Interviewer: How does a binder grip a helical surface where small hydrophobic patches lie among charges of both signs? That is the problem at this site on archaeal large ribosomal subunit protein eL18, and the starting point is a 72-residue minibinder.

Target: MGVNEKDKREKLALEMKKAAVENDSRFWGDIAKRIRKSKDNLAEVNIGKISRFAATDDTVVVPGVVLGSGRIEEPVKVAALYFSKSARSKIEEAGGKAMTLEELMKENSKGTKVKIIG

Starting binder: SLEEMFLDWVLDVDNDRLRAYFKKFKEENPGEEFEDKDDRFARFLEWLKPKYFARVAGGGGEEDEEEEELNN

Predicted complex (target, then binder):
Amino acid sequence: MGVNEKDKREKLALEMKKAAVENDSRFWGDIAKRIRKSKDNLAEVNIGKISRFAATDDTVVVPGVVLGSGRIEEPVKVAALYFSKSARSKIEEAGGKAMTLEELMKENSKGTKVKIIG
Amino acid sequence: SLEEMFLDWVLDVDNDRLRAYFKKFKEENPGEEFEDKDDRFARFLEWLKPKYFARVAGGGGEEDEEEEELNN
């Protein structure tokens, strides 16, 4: 897509600032700052790293991209800006969930008990 | 554009400071609970925008009235 991805991230960051003030959430305010970085500086995290840092049934945010290298064998709920096709498949095959940051904000508006990797 | 400048500032301002502004907005607009959080946030931004531009313009009607030191 030739759309300016920086503008999309700025719109999402504004939604996170809204969550920060409306739901008293420092977490989503911090994620807003992280996703405003330039594209070259966004987090890029492989599922192997997620598997090493997350425990079963944890919820994890990657403020950037999740890529498919490595293995993940336990269910982890992962929210990110983007998942490669391989990363999404491996997460779901392990019983976890690959979701958008917007979806996670609706389900967990304060950001409690969420780990940040990246 | 002026809208882009304001939104960039909102995105960059410290989150605790933005929350303090939001608290002040709610104090100045009491009595009604906004049932739609999207509408409340949009009204908050419209309330905040002129305050931002007054500061950027060098405070044409704004004063640093501060006696904070005061004293002493």
């Amino acid at each position: 897509m030739g759309v300016n991805e920086k503008d999309k991230r700025e719109k999402l960051a504004l939604e996170m600032k809204k969550a920060a003030v409306e739901n008293d959430s420092r977490f989503w305010g911090d994620i807003a700052k992280r996703i405003r970085k330039s594209k070259d500086n966004l987090a890029e995290v492989n599922i192997g790293k997620i598997s090493r840092f997350a425990a079963t049934d944890d919820t994890v945010v990657v403020p950037g991209v999740v890529l498919g290298s490595g293995r993940i064998e336990e269910p982890v709920k992962v929210a990110a800006l983007y998942f490669s096709k391989s990363a999404r498949s491996k997460i779901e095959e392990a019983g976890g969930k690959a979701m958008t940051l917007e979806e996670l904000m609706k389900e967990n508006s304060k950001g409690t008990k969420v780990k940040i990797i990246g | 554009s002026l809208e882009e400048m304001f939104l960039d500032w909102v995105l960059d301002v410290d989150n605790d400071r933005l929350r303090a502004y939001f608290k002040k907005f709610k104090e100045e607009n009491p009595g009604e609970e906004f049932e739609d959080k999207d509408d409340r946030f949009a009204r908050f931004l419209e309330w905040l925008k002129p305050k931002y531009f007054a500061r950027v313009a060098g405070g044409g009607g704004e004063e640093d009235e501060e006696e904070e030191e005061l004293n002493n």

Designer: It has to cover the target's L14, A20 and V21 while accommodating K17, K18, R26 and R36 alongside E10, E22 and D24. All structures and binding effects here come from prediction, not laboratory measurement. Each mutant is compared with the incumbent, the best design so far.

Interviewer: In the binder's second helix, D16 forms a salt bridge with target R26. Is it correct to say that D16S outperforms the incumbent?

Designer: No, it is predicted to underperform. Serine makes no lasting contact, and nearby hydrogen bonds to target K17 and G29 disappear. The charge pair probably helps position this helix.

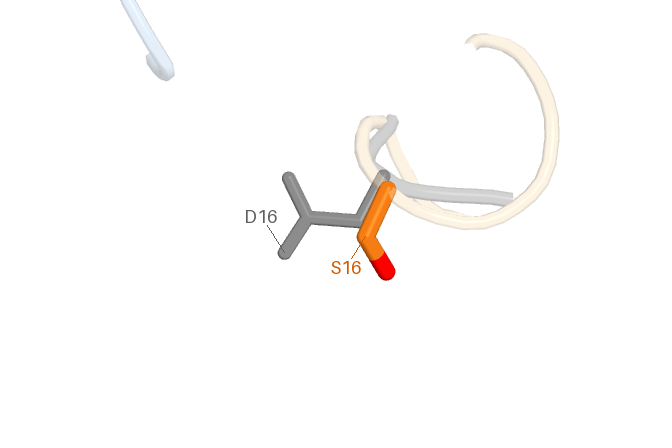
D16S, with the old side chain gray and the new one orange; target residues, blue in these close-ups, are too distant to appear. In every panel, a dashed line is a polar contact in that particular model; the discussion ignores those that don't recur across predictions.

Interviewer: Binder R19 lies against target A20 and V21 and pairs with D24, while binder F22 touches V21 and E22. Could R19Q with F22V weaken the interaction?

Designer: Yes, the prediction is far weaker, with no reliable placement of the binder. Reduced cover over target V21 may be responsible, but the mutations cannot be separated.

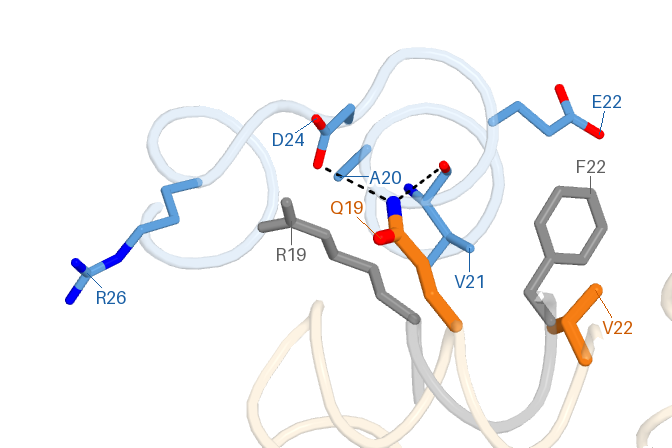
R19Q and F22V with target A20, V21, E22, D24 and R26.

Interviewer: V10, in the binder's first helix, hydrogen-bonds to target K17 through its backbone. Does V10D impair binding?

Designer: Yes, severely in the model, which finds no convincing arrangement. Aspartate could make the same backbone bond, so that contact doesn't explain it. Perhaps the charge disturbs the binder's own packing.

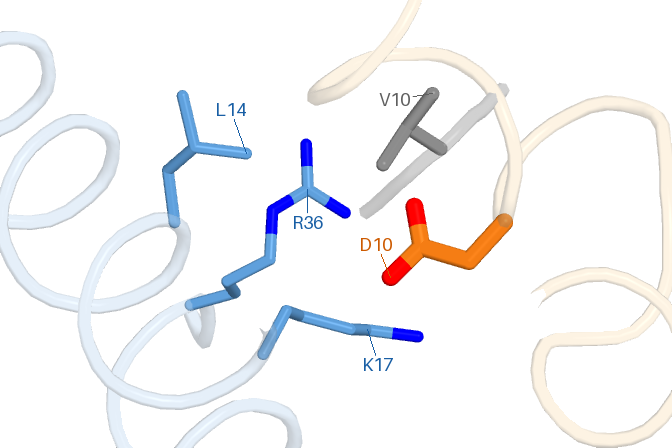
V10D laid onto the earlier pose, with target L14, K17 and R36.

Interviewer: Binder L11 rests on target E10, A13, L14 and R36, with a backbone bond to K17. F41, in the binder's third helix, covers target L14, K18 and V21. Explain what L11E with F41Y does.

Designer: It impairs predicted binding. The glutamate gains a backbone bond to target R36 but packs only against L14, and the tyrosine keeps only K18. Added polarity seems to cost hydrophobic coverage, though either mutation could be responsible.

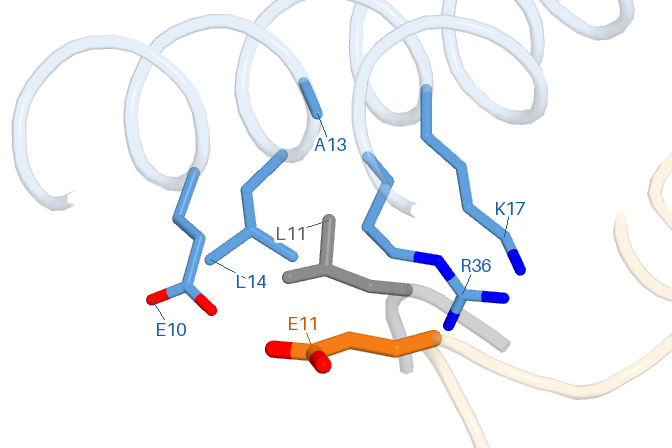
L11E with target E10, A13, L14, K17 and R36.

Interviewer: Binder D8 pairs with target R36 but sits near the negative E10. Likewise, binder R19 pairs with target D24 but sits near the positive R26. Does D8N with R19A weaken or strengthen binding?

Designer: It strengthens predicted binding, making this the incumbent. The asparagine only grazes target R36, and the alanine only grazes V21. Both salt bridges go, but so do both like-charge encounters, and that relief may outweigh the loss. Neither mutation can take the credit alone.

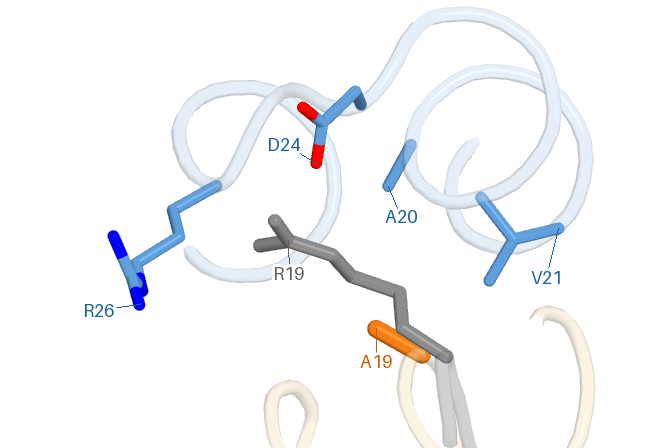
R19A with target A20, V21, D24 and R26.

Interviewer: In the second helix, binder L18 lies against target K17 and V21. Describe how the L18F mutant binds compared with the incumbent.

Designer: It is predicted to bind more tightly and is carried forward. Phenylalanine touches the same residues, so its broader face presumably fits better over the valine and the lysine's hydrocarbon stem.

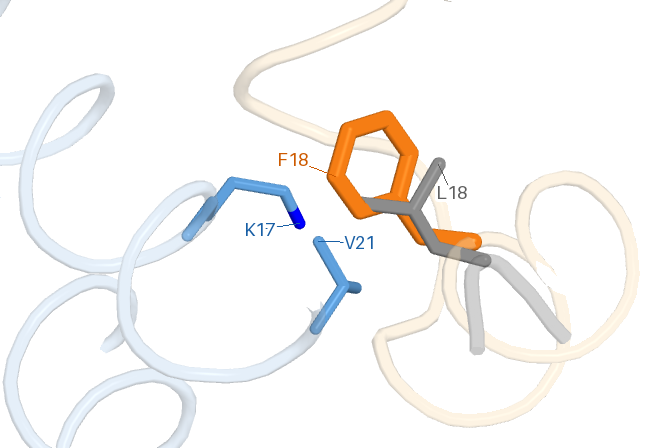
L18F with target K17 and V21.

Interviewer: Binder V10 has its backbone bond to target K17, and binder F41 covers L14, K18 and V21. Does V10W with F41Q outperform the incumbent?

Designer: No, it is predicted to fall far short, without a dependable binding position. Tryptophan may crowd its surroundings, or glutamine may be too polar for the patch.

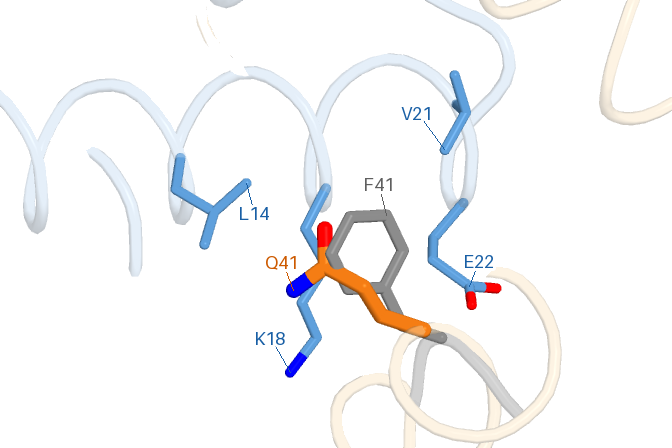
F41Q laid onto the earlier pose, with target L14, K18, V21 and E22.

Interviewer: Binder L7, in the first helix, touches target L14, and binder F22 touches V21 and E22. Could L7R with F22L weaken the interaction?

Designer: Yes, the expected loss is large, and the model cannot settle on a complex. A charge beside target L14 and a missing ring beside V21 are both plausible causes.

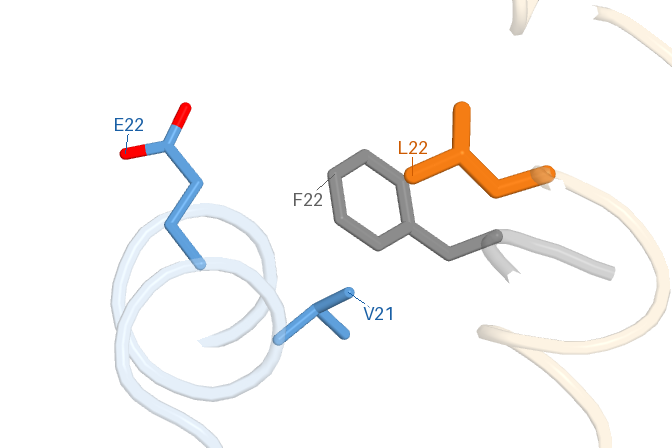
F22L with target V21 and E22.

Interviewer: Alongside binder F22's contacts with target V21 and E22, binder R40 in the third helix forms a salt bridge with that glutamate. Does F22D with R40Y impair binding?

Designer: Yes, predicted binding drops sharply, with no trustworthy geometry. Together they would put a negative charge near target E22 and remove its positive partner, a likely poor combination.

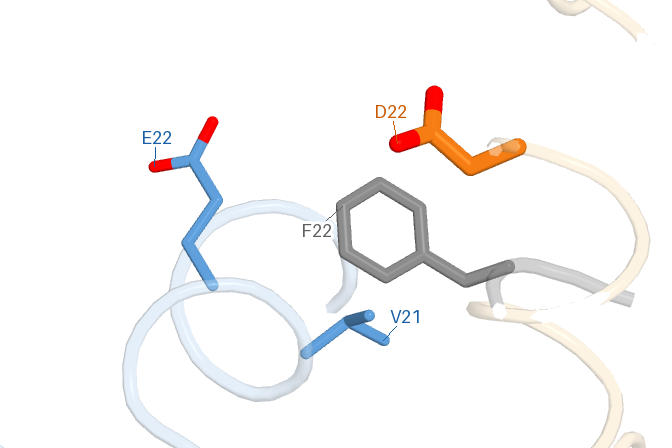
F22D with target V21 and E22.

Interviewer: In the second helix, binder N15 hydrogen-bonds to target K17 and to the backbone of G29, against which it nestles. What does N15T do?

Designer: It impairs predicted binding. Threonine touches target R26 and bonds to D30 instead. Asparagine's amide, both donor and acceptor, apparently has the geometry to link K17 with G29.

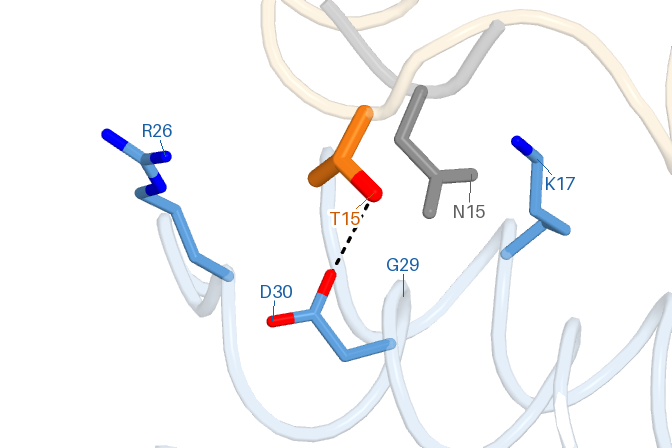
N15T with target K17, R26, G29 and D30.

Interviewer: Binder E63 sits in a loop with no persistent target contact. Does E63A weaken or strengthen binding?

Designer: Neither; the prediction holds about steady and the incumbent stays. Alanine makes no lasting contact either, as expected away from the interface.

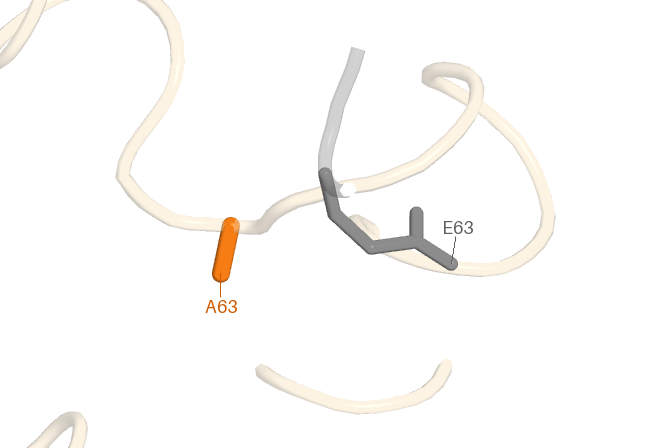
E63A, with the old binder laid onto the new pose and no target residue close enough to draw.

Interviewer: Binder R40 pairs with target E22, and binder F41 covers L14, K18 and V21. How does the R40L and F41Y mutant compare with the incumbent?

Designer: It is modelled to bind far more weakly. Leucine loses the salt bridge, while tyrosine bonds to target L14's backbone but leaves V21. The new bond apparently cannot offset the combined losses.

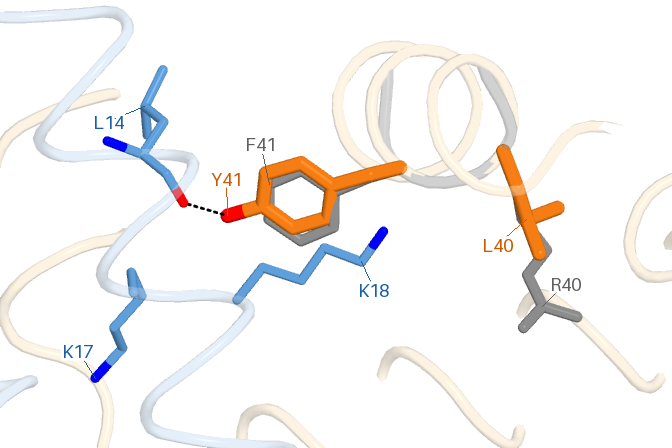
F41Y and R40L, with the old binder laid onto the new pose, beside target L14, K17 and K18.

Interviewer: Binder V13, in the loop after the first helix, has a backbone bond to target K17. Is it correct that V13I outperforms the incumbent?

Designer: No, predicted performance is on par, so valine stays. Isoleucine keeps the bond, and its extra carbon finds no new target contact.

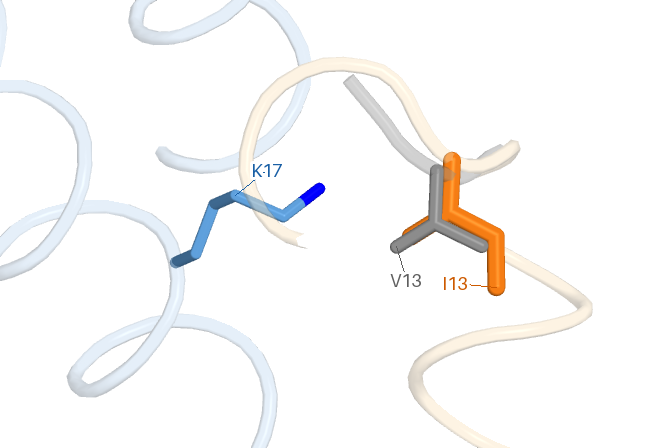
V13I with target K17.

Interviewer: Binder A19 just brushes target V21, and binder K37, in the third helix, leans on E22. Could A19I with K37A weaken the interaction?

Designer: Unlikely; it is predicted to strengthen it, and both mutations join the incumbent. Isoleucine contacts target A20, V21, S25 and R26, while alanine still touches E22. Binder K23 gains a salt bridge to target D24, and binder N15 a bond to D30. Filling position 19 without a charge is an appealing explanation, but K37A may contribute.

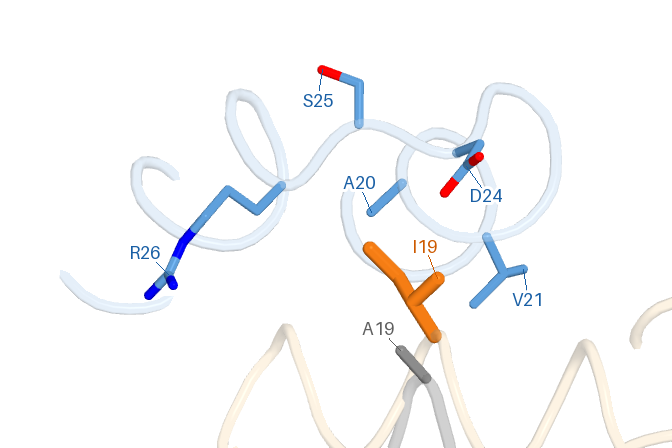
A19I with target A20, V21, D24, S25 and R26.

Interviewer: Binder F18 covers target K17 and V21, and binder F41 now spans L14, K17, K18 and V21. Does F18V with F41Y impair binding?

Designer: Yes, greatly, by prediction. Valine keeps both partners, but tyrosine retains only target K18 and V21, and binder R40 loses its salt bridge. Less bulk at 18 may hurt, in keeping with L18F, although the tyrosine confounds the comparison.

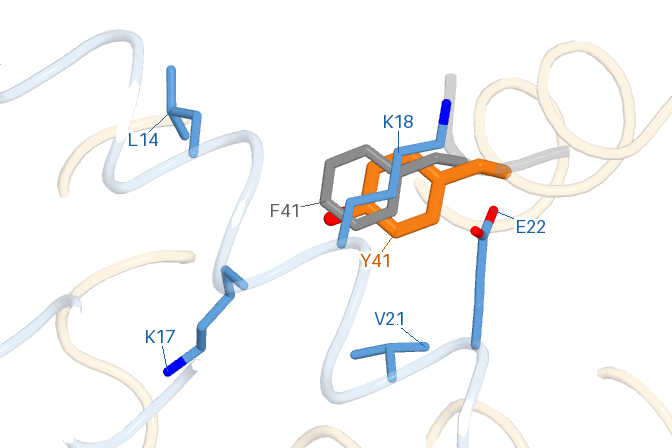
F41Y with target L14, K17, K18, V21 and E22.

Interviewer: Binder N15 now bonds to target K17, G29 and D30, and binder R40 pairs with E22. Explain what N15V with R40I does.

Designer: It impairs computed binding. Valine rests against target R26 and G29 without hydrogen bonds, and isoleucine finds no stable partner. Both positions probably need their polar groups, though their shares are unclear.

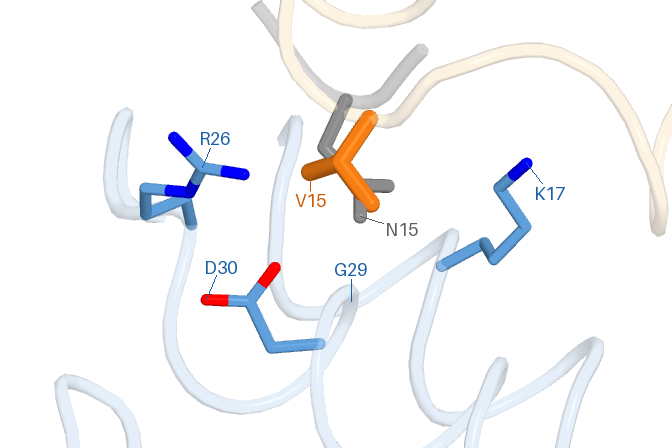
N15V with target K17, R26, G29 and D30.

Interviewer: Starting from those same hydrogen bonds and that salt bridge, does N15Q with R40E weaken or strengthen binding?

Designer: It weakens predicted binding greatly. Glutamine still bonds to target K17 but loses the bonds to G29 and D30, perhaps because it is too long. The new glutamate hardly meets target E22, which would tend to repel it.

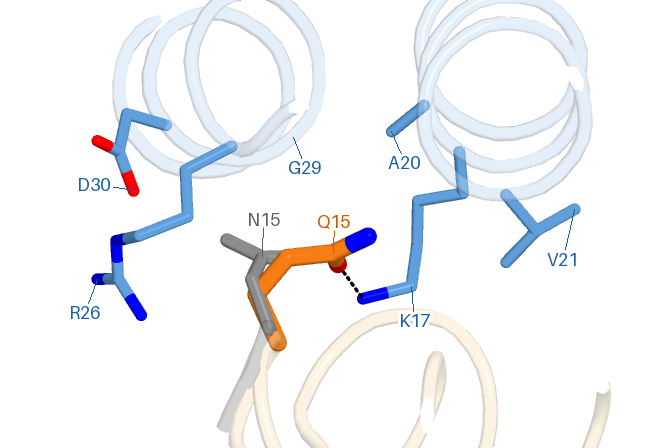
N15Q with target K17, A20, V21, R26, G29 and D30.

Interviewer: Binder F22 now rests on target V21 alone. Describe how the F22I mutant compares with the incumbent.

Designer: It is predicted to bind far more weakly. Isoleucine reaches target A20 as well as V21, but binder V13 and N15 lose their bonds to K17. The ring may seat the whole helix, which would fit the losses in every paired mutant that replaces it.

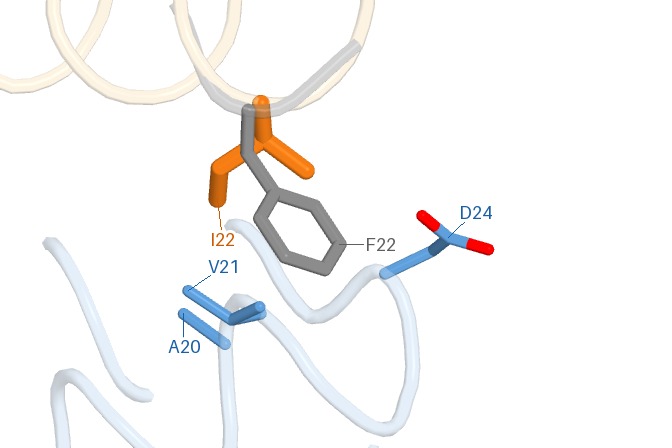
F22I, with the old binder laid onto the new pose, beside target A20, V21 and D24.

Interviewer: Binder N8 only grazes target R36. Does N8Y outperform the incumbent?

Designer: No, the two are predicted to be about level, so asparagine stays. Tyrosine merely skims target E10 and R36, suggesting a tolerant position at the rim.

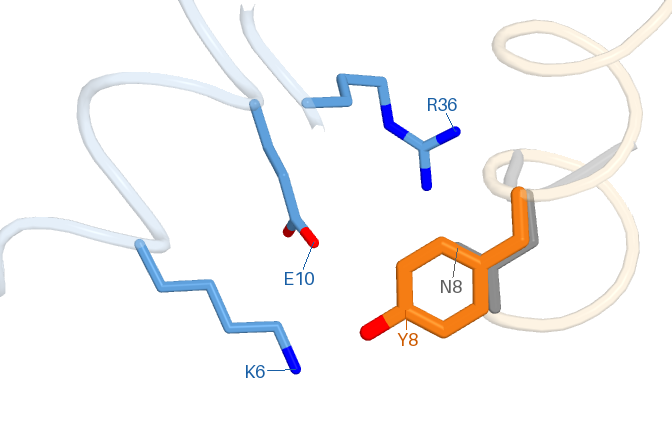
N8Y with target K6, E10 and R36.

Interviewer: Which design comes out best overall?

Designer: The one carrying D8N, L18F, R19I and K37A relative to the start. Its predicted binding is far better, and its interface is modelled with confidence.

Final binder: SLEEMFLNWVLDVDNDRFIAYFKKFKEENPGEEFEDADDRFARFLEWLKPKYFARVAGGGGEEDEEEEELNN

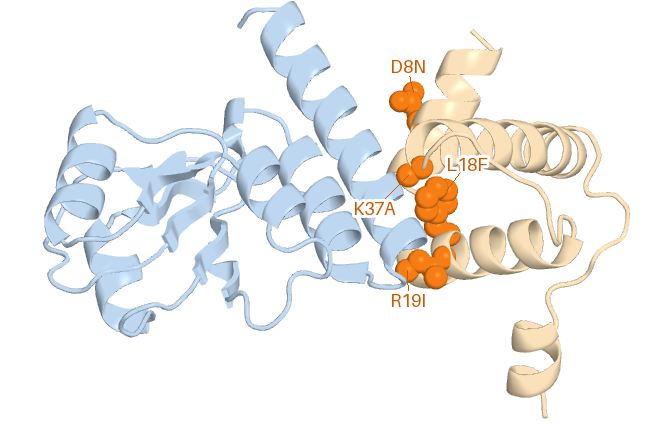
The final complex, with the target pale blue, the binder pale orange and side chains that differ from the start as orange spheres.

Interviewer: What does this target want from a binder?

Designer: The predictions favor hydrophobic cover over target L14, A20 and V21, supplied by binder L11, F18, I19, F22 and F41. Single mutations support the rings at 18 and 22, while the case for L11, I19 and F41 rests on paired ones.

Around that core, they favor binder N15 linking target K17, G29 and D30, and binder D16 pairing with target R26. Binder R40 opposite target E22 also looks worth keeping, although it never changes alone. Binder V10 and V13 hold target K17 through their backbones, and binder D12, K23 and D38 pair with target R36, D24 and K18 respectively.

The predictions argue against aspartate at binder position 10, added polarity over the hydrophobic patch, and even the modest substitutions tried for N15 and F22. They also suggest that a salt bridge may not be worth keeping when it brings a like charge close by.